# Mutations at the interface of a minibinder with ribonuclease HII

The target was ribonuclease HII from the Terrabacteria group, an enzyme that cleaves RNA in RNA–DNA hybrids. The site spanned arginine-rich helices and neighbouring strands and loops.

Target sequence: MTPSRPSDGRALPTRELESHHGHPTRLIAGIDEVGLAPLAGPVVACAIIMPPGEPIVGVRDSKALSRLQRERLDPIIRSAAIAYGIGAASAREVERLNPRAASHLAMSRALATLQRRYHLSVDFTLVDGSPARELDALIGPHETVIKGDASVYPIACASIVAKVLRDQLMARLDRRYPGYDWESNVGYPAPLHLAALIDLGVTPHHRRTYAPVAAVISAARNAASRS

Starting 80-residue minibinder: MSLLEIFWQIQIKADNPEKYFKEVDKLFKEVLSRMDKDSKSYKDFKKLYKEFKKGKLSEDQVAMNFVIYLDELEDAEENQ

Folding the sequences together gives this model.
């Protein structure tokens, strides 16, 4: 029996790359990050090893899922996983490094957490994104897959887990810093977020090197210097 | 030692108190000593420290909470 295609006609993530690299005899992890584009909050990454067998029904790229669908899948994925680990990079780390390096740091931390928590060594990782030479030292044997969350099952699983966790963090931050609508926009430059930057200013969680935030800081400095 | 280095050390060691209790305990005390006792972060971090002392602090809790505290603490130190 072949699985049915989704109603939008796009292919579901498959287990082909895991199998190619020797899953389940070898431990193959999928890795993805979320939160690279937002103006505020951390970058969050998940590394995950899924058990052999049929993919969990409904797993696909996290951007094609509703918030409710992701929230329903997240505990199912985490409960089924052989192992998973979470890593993050703070807004300050995004500033000190750069967005791409901060993403790689979060991924490295997710993989390290997985291996320490479950007392195992991952044999190979399948990583969402473009090739990067610095990944060799950070995560060891790996293959990068452009838009891997759409095509590679363990990457899709990692994407969902990371997205749910980051959204929960942004909801907590919304309560600590009300007025930016972070529960809804999760730090992206939505109209209410941009208006709040002008009206309320910058918080410790804003990424000051991102253009809209830098512009508000610069405008405030110029206004303060007028007589 | 920078706050980033302290938080990283706590993150990788806090869920193994059998091996690292003394070292992690010292690092938690160092962070608490740098905090404004009236801040949101102090109360939350002290709660994490209590969970560590009970052997209940998970690596997920550490990782997710530290990104909040790192940004807030570094921002506070820059404004001194």
């Amino acid at each position: 029996m072949t699985p049915s295609r989704p109603s939008d006609g796009r292919a579901l993530p498959t287990r082909e790359l895991e199998s190619h690299h020797g899953h389940p005899t070898r431990l193959i992890a999928g890795i993805d990050e979320v939160g690279l584009a937002p103006l505020a909050g951390p970058v969050v990454a998940c590394a995950i090893i899924m058990p052999p067998g049929e993919p969990i029904v409904g797993v696909r790229d996290s951007k094609a899922l509703s918030r409710l669908q992701r929230e329903r899948l997240d505990p199912i994925i985490r409960s089924a996983a052989i192992a998973y680990g979470i890593g993050a990079a703070s807004a300050r780390e995004v500033e000190r490094l750069n967005p791409r390096a901060a993403s790689h740091l979060a991924m490295s931390r997710a993989l390290a957490t997985l291996q320490r928590r479950y007392h195992l060594s991952v044999d190979f990782t399948l990583v969402d994104g473009s090739p990067a030479r610095e990944l060799d030292a950070l995560i060891g044997p790996h293959e990068t897959v452009i838009k891997g969350d759409a095509s590679v099952y363990p990457i899709a699983c990692a994407s969902i887990v990371a997205k749910v966790l980051r959204d929960q963090l942004m909801a907590r931050l919304d309560r600590r810093y009300p007025g930016y609508d972070w529960e809804s926009n999760v730090g992206y430059p939505a109209p209410l977020h941009l208006a709040a930057l002008i009206d309320l200013g910058v918080t410790p969680h804003h990424r000051r090197t991102y253009a809209p935030v830098a512009a508000v800081i610069s405008a405030a400095r110029n206004a303060a210097s007028r007589s | 030692m920078s706050l980033l280095e302290i938080f990283w050390q706590i993150q990788i060691k806090a869920d193994n108190p059998e091996k690292y209790f003394k070292e992690v305990d010292k690092l938690f005390k160092e962070v608490l000593s740098r905090m404004d006792k009236d801040s949101k972060s102090y109360k939350d971090f002290k709660k994490l420290y209590k969970e560590f002392k009970k052997g209940k602090l998970s690596e997920d809790q550490v990782a997710m909470n530290f990104v909040i505290y790192l940004d807030e603490l570094e921002d506070a130190e820059e404004n001194q």

No design was made or assayed; all structures and binding effects were computed. Each round mutated the current lead, initially the starting design, and was compared with it.

## Binder helix 4 against the target's loops and strands

Round 1 introduced Asp75Trp in helix 4, where the aspartate had rested against target Pro204. Computed binding went up, and the variant became the current lead. The tryptophan kept that contact and also reached target Arg92, Val202, Thr203 and Arg208. Its broad ring probably covered surface that the short aspartate had left exposed.

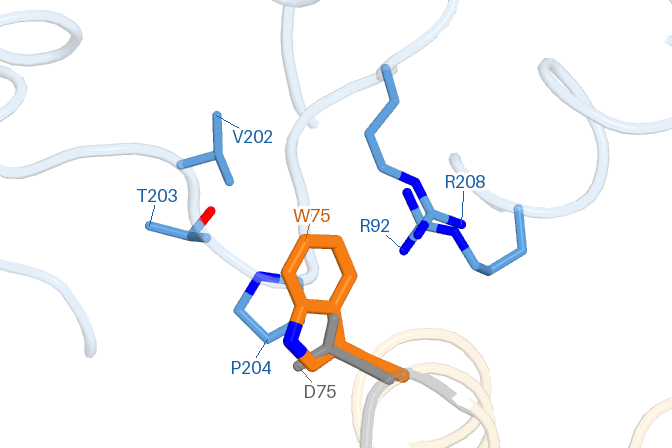
Asp75Trp, with the old side chain gray, the new one orange, and target Arg92, Val202, Thr203, Pro204 and Arg208 blue. Throughout, dashed lines are the polar contacts of just the one model drawn; the text counts only contacts that most of the models share.

In round 2, Ala63Ser replaced a helix 4 methyl group lying against target Ile86. Predicted binding was essentially unchanged, and alanine was retained. The serine only grazed Ile86, and its hydroxyl apparently added nothing useful.

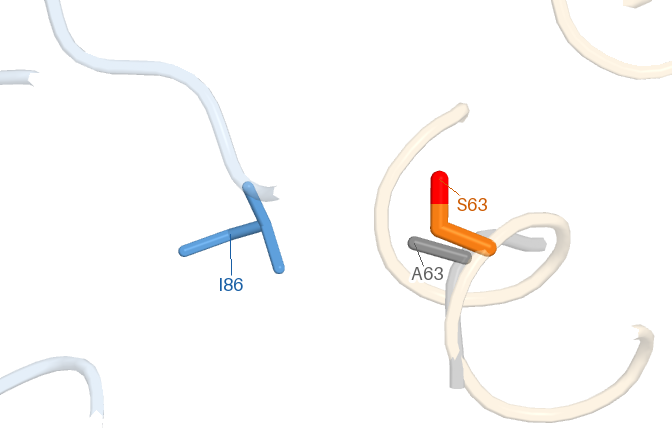
Ala63Ser beside target Ile86.

## Binder helix 1 and its surroundings

Round 3 combined Trp8Phe in helix 1 with Lys40Gln in helix 3; the old residues had touched target Arg109 and Tyr177, respectively. The pair was predicted to strengthen binding greatly and was carried forward. Phe8 lay against target Ala112, Thr113 and Arg116, and Gln40 against target Arg176. Binder Gln11 and Ile12 gained packing on target Thr113, although binder Asp60 lost polar contacts. Helix 1 may have settled more favorably, but neither mutation could be credited alone.

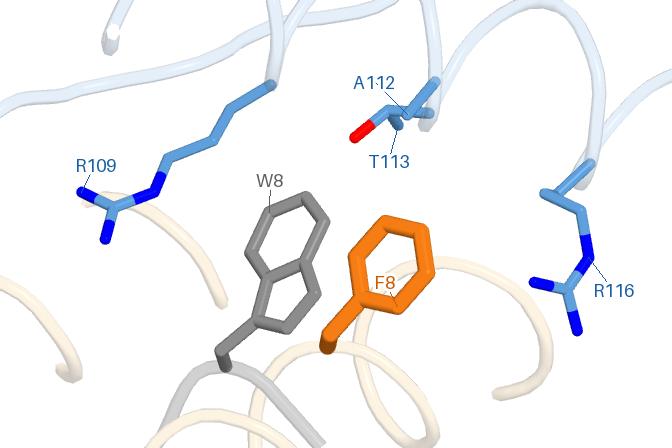
Trp8Phe with target Arg109, Ala112, Thr113 and Arg116.

Gln9Asp, in round 4, altered a helix 1 residue that had just brushed target Arg116. Computed binding rose, making this the current lead. Asp9 had no persistent target contact, but binder Phe8 moved over to target Arg109, and binder Gln11 hydrogen-bonded to target Thr113. The benefit was presumably indirect, through helix placement or long-range attraction to the arginines.

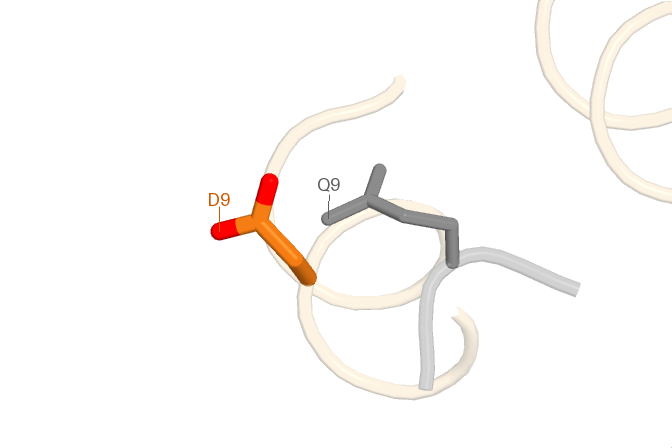
Gln9Asp, with the old binder superimposed on the new pose and no target residue near enough to draw.

Round 5 restored tryptophan through Phe8Trp, where phenylalanine had leaned on target Arg109. Computed binding held level, so Phe8 stayed. The larger ring touched target Gly87, Ala88 and Arg109, while binder Gln11 lost its hydrogen bond to Thr113. Either aromatic residue seemed acceptable in this background, a caution against attributing round 3 to ring size.

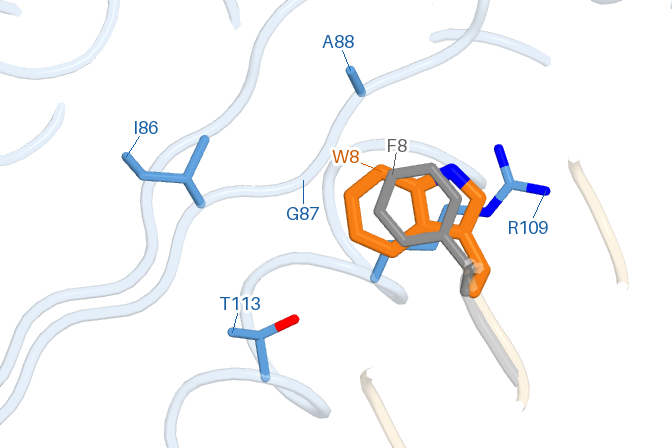
Phe8Trp with target Ile86, Gly87, Ala88, Arg109 and Thr113.

Round 6 placed Ala14Ile in a binder loop, where alanine had made marginal contact with target Arg116. No real change in binding was predicted, and the mutation was dropped. Isoleucine remained just as peripheral, so its bulk probably went unused, although binder Asp15 now touched Arg116.

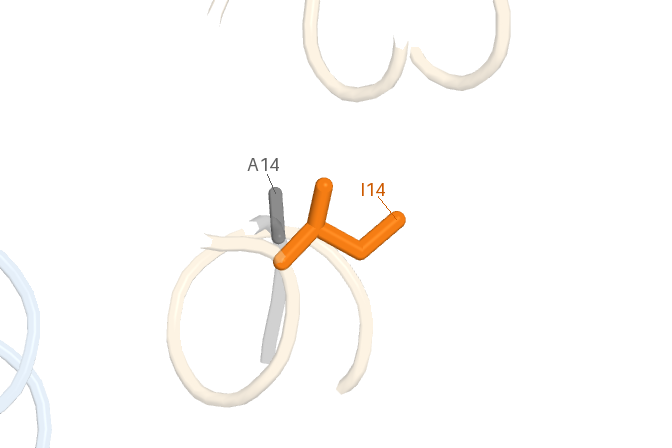
Ala14Ile, with no target residue close enough to be shown.

## Binder side chains facing the target's arginines

In round 7, Tyr69Phe removed the hydroxyl from a helix 4 ring that lay against target Arg176. Computed binding scarcely moved, and the current lead stood. Phenylalanine preserved the contact, suggesting that the ring sufficed for it.

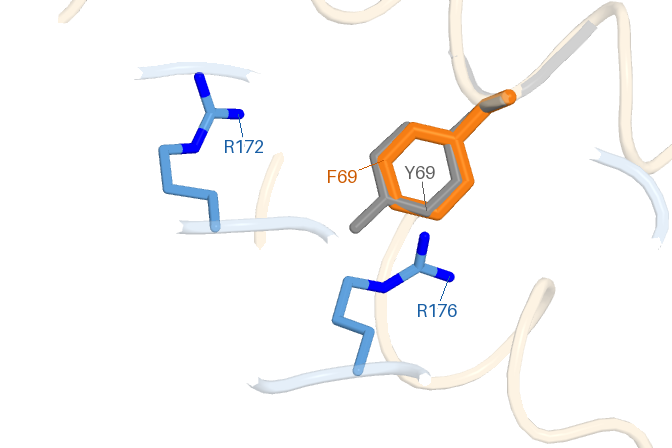
Tyr69Phe near target Arg172 and Arg176.

Round 8 made Ile12Gln in helix 1, where isoleucine had contacted target Arg109 and Ala112. The variant was predicted to bind about equally well and was not adopted. Glutamine kept only the Ala112 contact, implying that a branched hydrophobic side chain was not essential here.

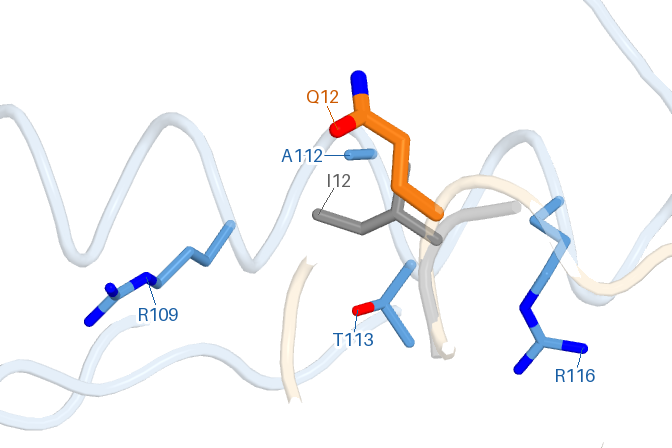
Ile12Gln with target Arg109, Ala112, Thr113 and Arg116.

Glu74Asp, in round 9, shortened a helix 4 acid that had packed against target Arg92 and formed a salt bridge with target Arg96. Computed binding stayed much the same, and glutamate was kept. Aspartate still touched Arg92 but lost the bridge. Binder Glu5 paired with Arg96 instead, which may have compensated.

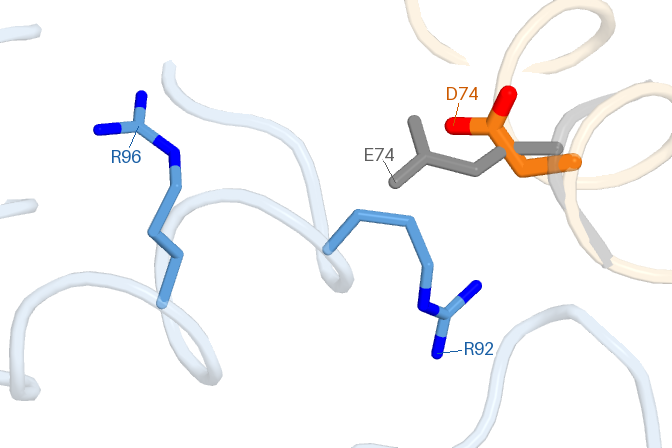
Glu74Asp with target Arg92 and Arg96.

Round 10 paired Glu5Lys with Ile12Thr in helix 1. Glu5 had sat near the like-charged target Glu93, and Ile12 against target Arg109 and Ala112. Together they left predicted binding about where it was, and neither was retained. Lys5 only skimmed Arg109, while Thr12 still touched Ala112. Any relief of repulsion may have been offset as binder Met64 and Val67 lost contact with target Ala88.

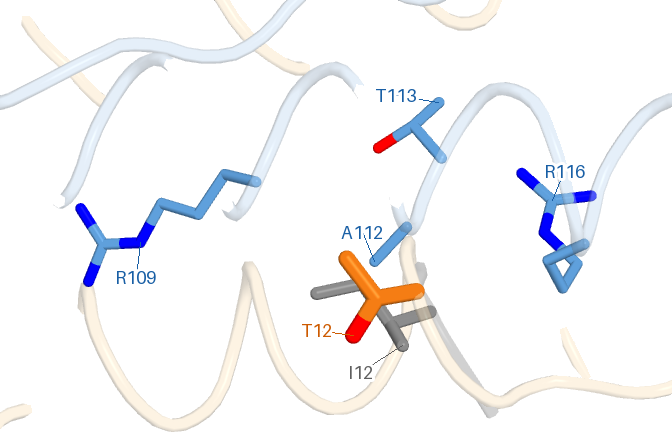
Ile12Thr with target Arg109, Ala112, Thr113 and Arg116.

In round 11, Asp44Gln neutralized a helix 3 residue that had been salt-bridged to target Arg176. Computed binding showed no clear change, and the current lead was kept. Glutamine hardly reached the arginine. The bridge may have mattered little because binder Glu72 also paired with Arg176.

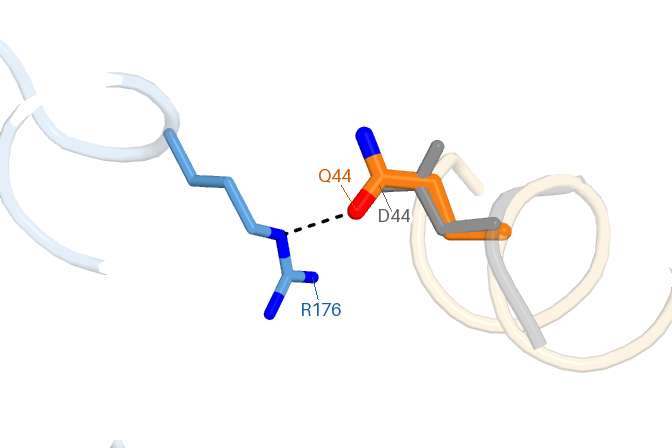
Asp44Gln beside target Arg176.

## The polar face of helix 4 and the helix 1 flank

Round 12 combined Asp71Glu and Glu78Asn in helix 4. Asp71 had hydrogen-bonded to target Ser90 and the backbone of Ala91 and Arg92, and had formed a salt bridge with Arg92; Glu78 had paired with target Arg208. Computed binding went down sharply, and the variant was discarded. The binder shifted, with Glu71 keeping the Ser90 bond and the salt bridge but losing the backbone bonds, and Asn78 finding no stable partner. The longer acid probably fitted poorly, although the lost Arg208 bridge may also have contributed.

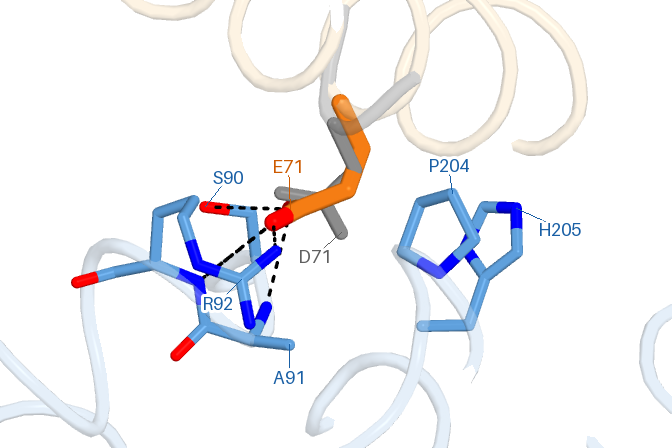
Asp71Glu with target Ser90, Ala91, Arg92, Pro204 and His205.

Phe8Glu, in round 13, put an acid in place of the helix 1 ring that rested on target Arg109. It was predicted to weaken binding and was not kept. Glutamate both touched Arg109 and formed a salt bridge with it, but binder Gln11 and Ile12 lost packing on target Thr113 and Arg109, respectively. An aromatic ring seemingly supported the surrounding packing better than a charge pair did.

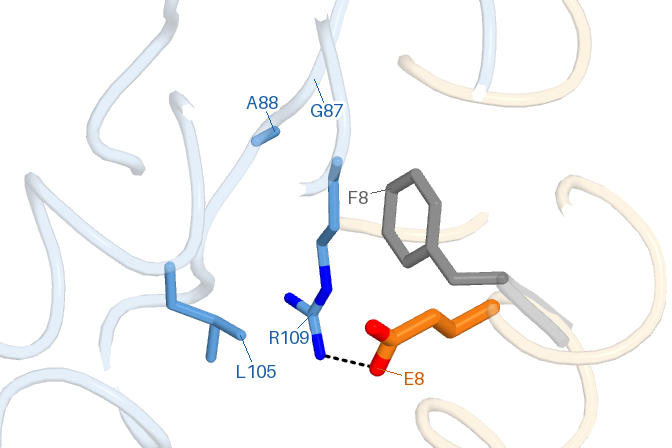
Phe8Glu with target Gly87, Ala88, Leu105 and Arg109.

Round 14 neutralized adjacent helix 4 acids with Asp71Gln and Glu72Gln. Asp71 had engaged target Ser90 through Arg92, while Glu72 had paired with target Arg176 and hydrogen-bonded to target Tyr177 and His205. A large fall in computed binding followed, leaving the current lead in place. Gln71 turned to His205, and Gln72 made only glancing contact with the former partners of Glu72. The amides apparently could not sustain the acids' networks, though their separate effects were unresolved.

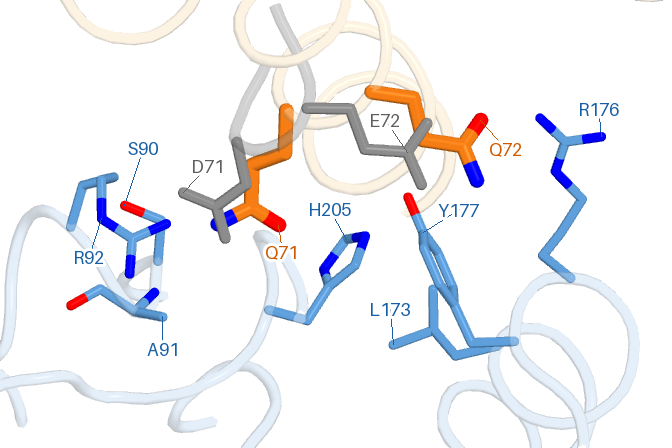
Asp71Gln and Glu72Gln with target Ser90, Ala91, Arg92, Leu173, Arg176, Tyr177 and His205.

In round 15, Ala14Ser changed the loop alanine that lightly touched target Arg116. Predicted binding remained similar, and alanine stayed. Ser14 made a backbone hydrogen bond to Arg116, while binder Gln11 lost its own and binder Glu59 lost its salt bridge there, plausibly an even exchange.

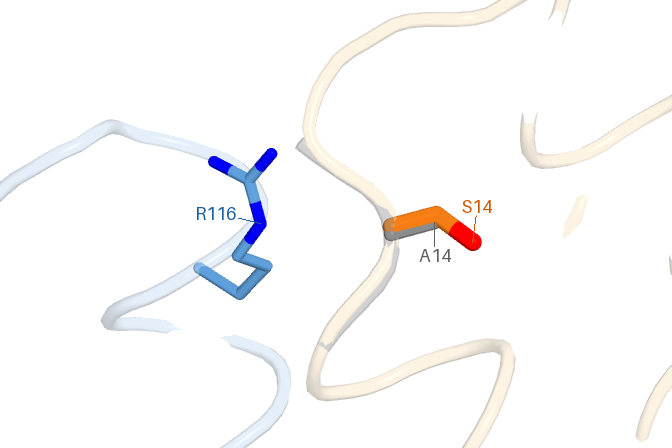
Ala14Ser beside target Arg116.

Round 16 joined Glu59Asp with Glu72Lys in helix 4. Glu59 had bridged target Arg116 and Arg117, and Glu72 had engaged target Arg176, Tyr177, Pro204 and His205. The combination was predicted to weaken binding severely and was set aside. Asp59 kept only the Arg116 bridge, while Lys72 still touched Tyr177 and His205 but brought positive charge close to Arg176. Repulsion was a likely cause, although the charge reversal was not examined alone.

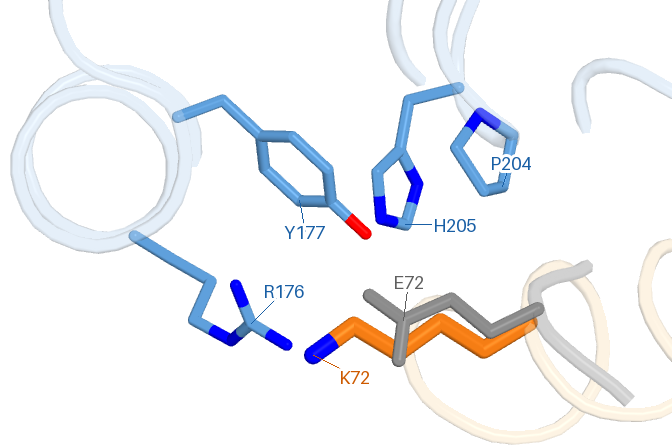
Glu72Lys with target Arg176, Tyr177, Pro204 and His205.

## The interface as a whole

The best design was the lead from round 4, carrying Trp8Phe, Gln9Asp, Lys40Gln and Asp75Trp. Its computed binding was far above that of the starting design, and its interface was predicted with confidence.

Final sequence: MSLLEIFFDIQIKADNPEKYFKEVDKLFKEVLSRMDKDSQSYKDFKKLYKEFKKGKLSEDQVAMNFVIYLDELEWAEENQ

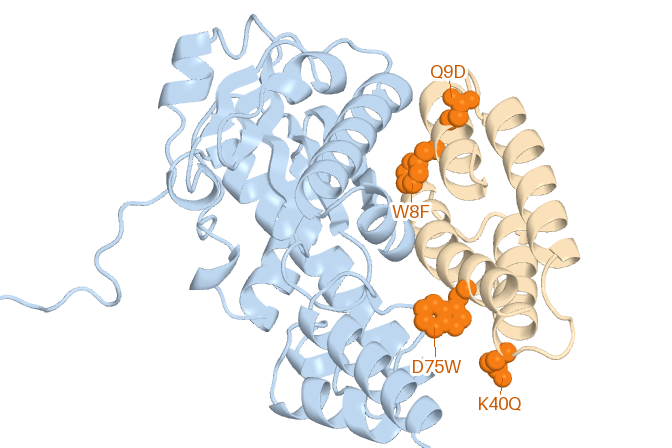
The final complex, with the target pale blue, the binder pale orange and side chains that differ from the start as orange spheres.

The predictions favored a binder whose helix 4 combined well-placed acids with broad packing. Binder Asp71 suited target Ser90 through Arg92, binder Glu72 suited target Arg176, Tyr177 and His205, and tryptophan at position 75 covered the target loop around Pro204. Binder Met64, Val67 and Ile68 supplied hydrophobic contacts around target Pro42, Ile86 and Leu169, although they were never mutated. On helix 1, the predictions favored an aromatic residue at position 8 and aspartate over glutamine at position 9.

Binder positions 5, 12, 14, 44, 63, 69 and 74 tolerated the substitutions tried without predicted gain. The changes to avoid were an acid at position 8 and, on the evidence of paired mutations only, lengthening Asp71, neutralizing Asp71 and Glu72, or reversing the charge of Glu72. Binder Glu59 and Glu78 were altered in those unfavorable pairs too, so the predictions also favored leaving their salt bridges intact.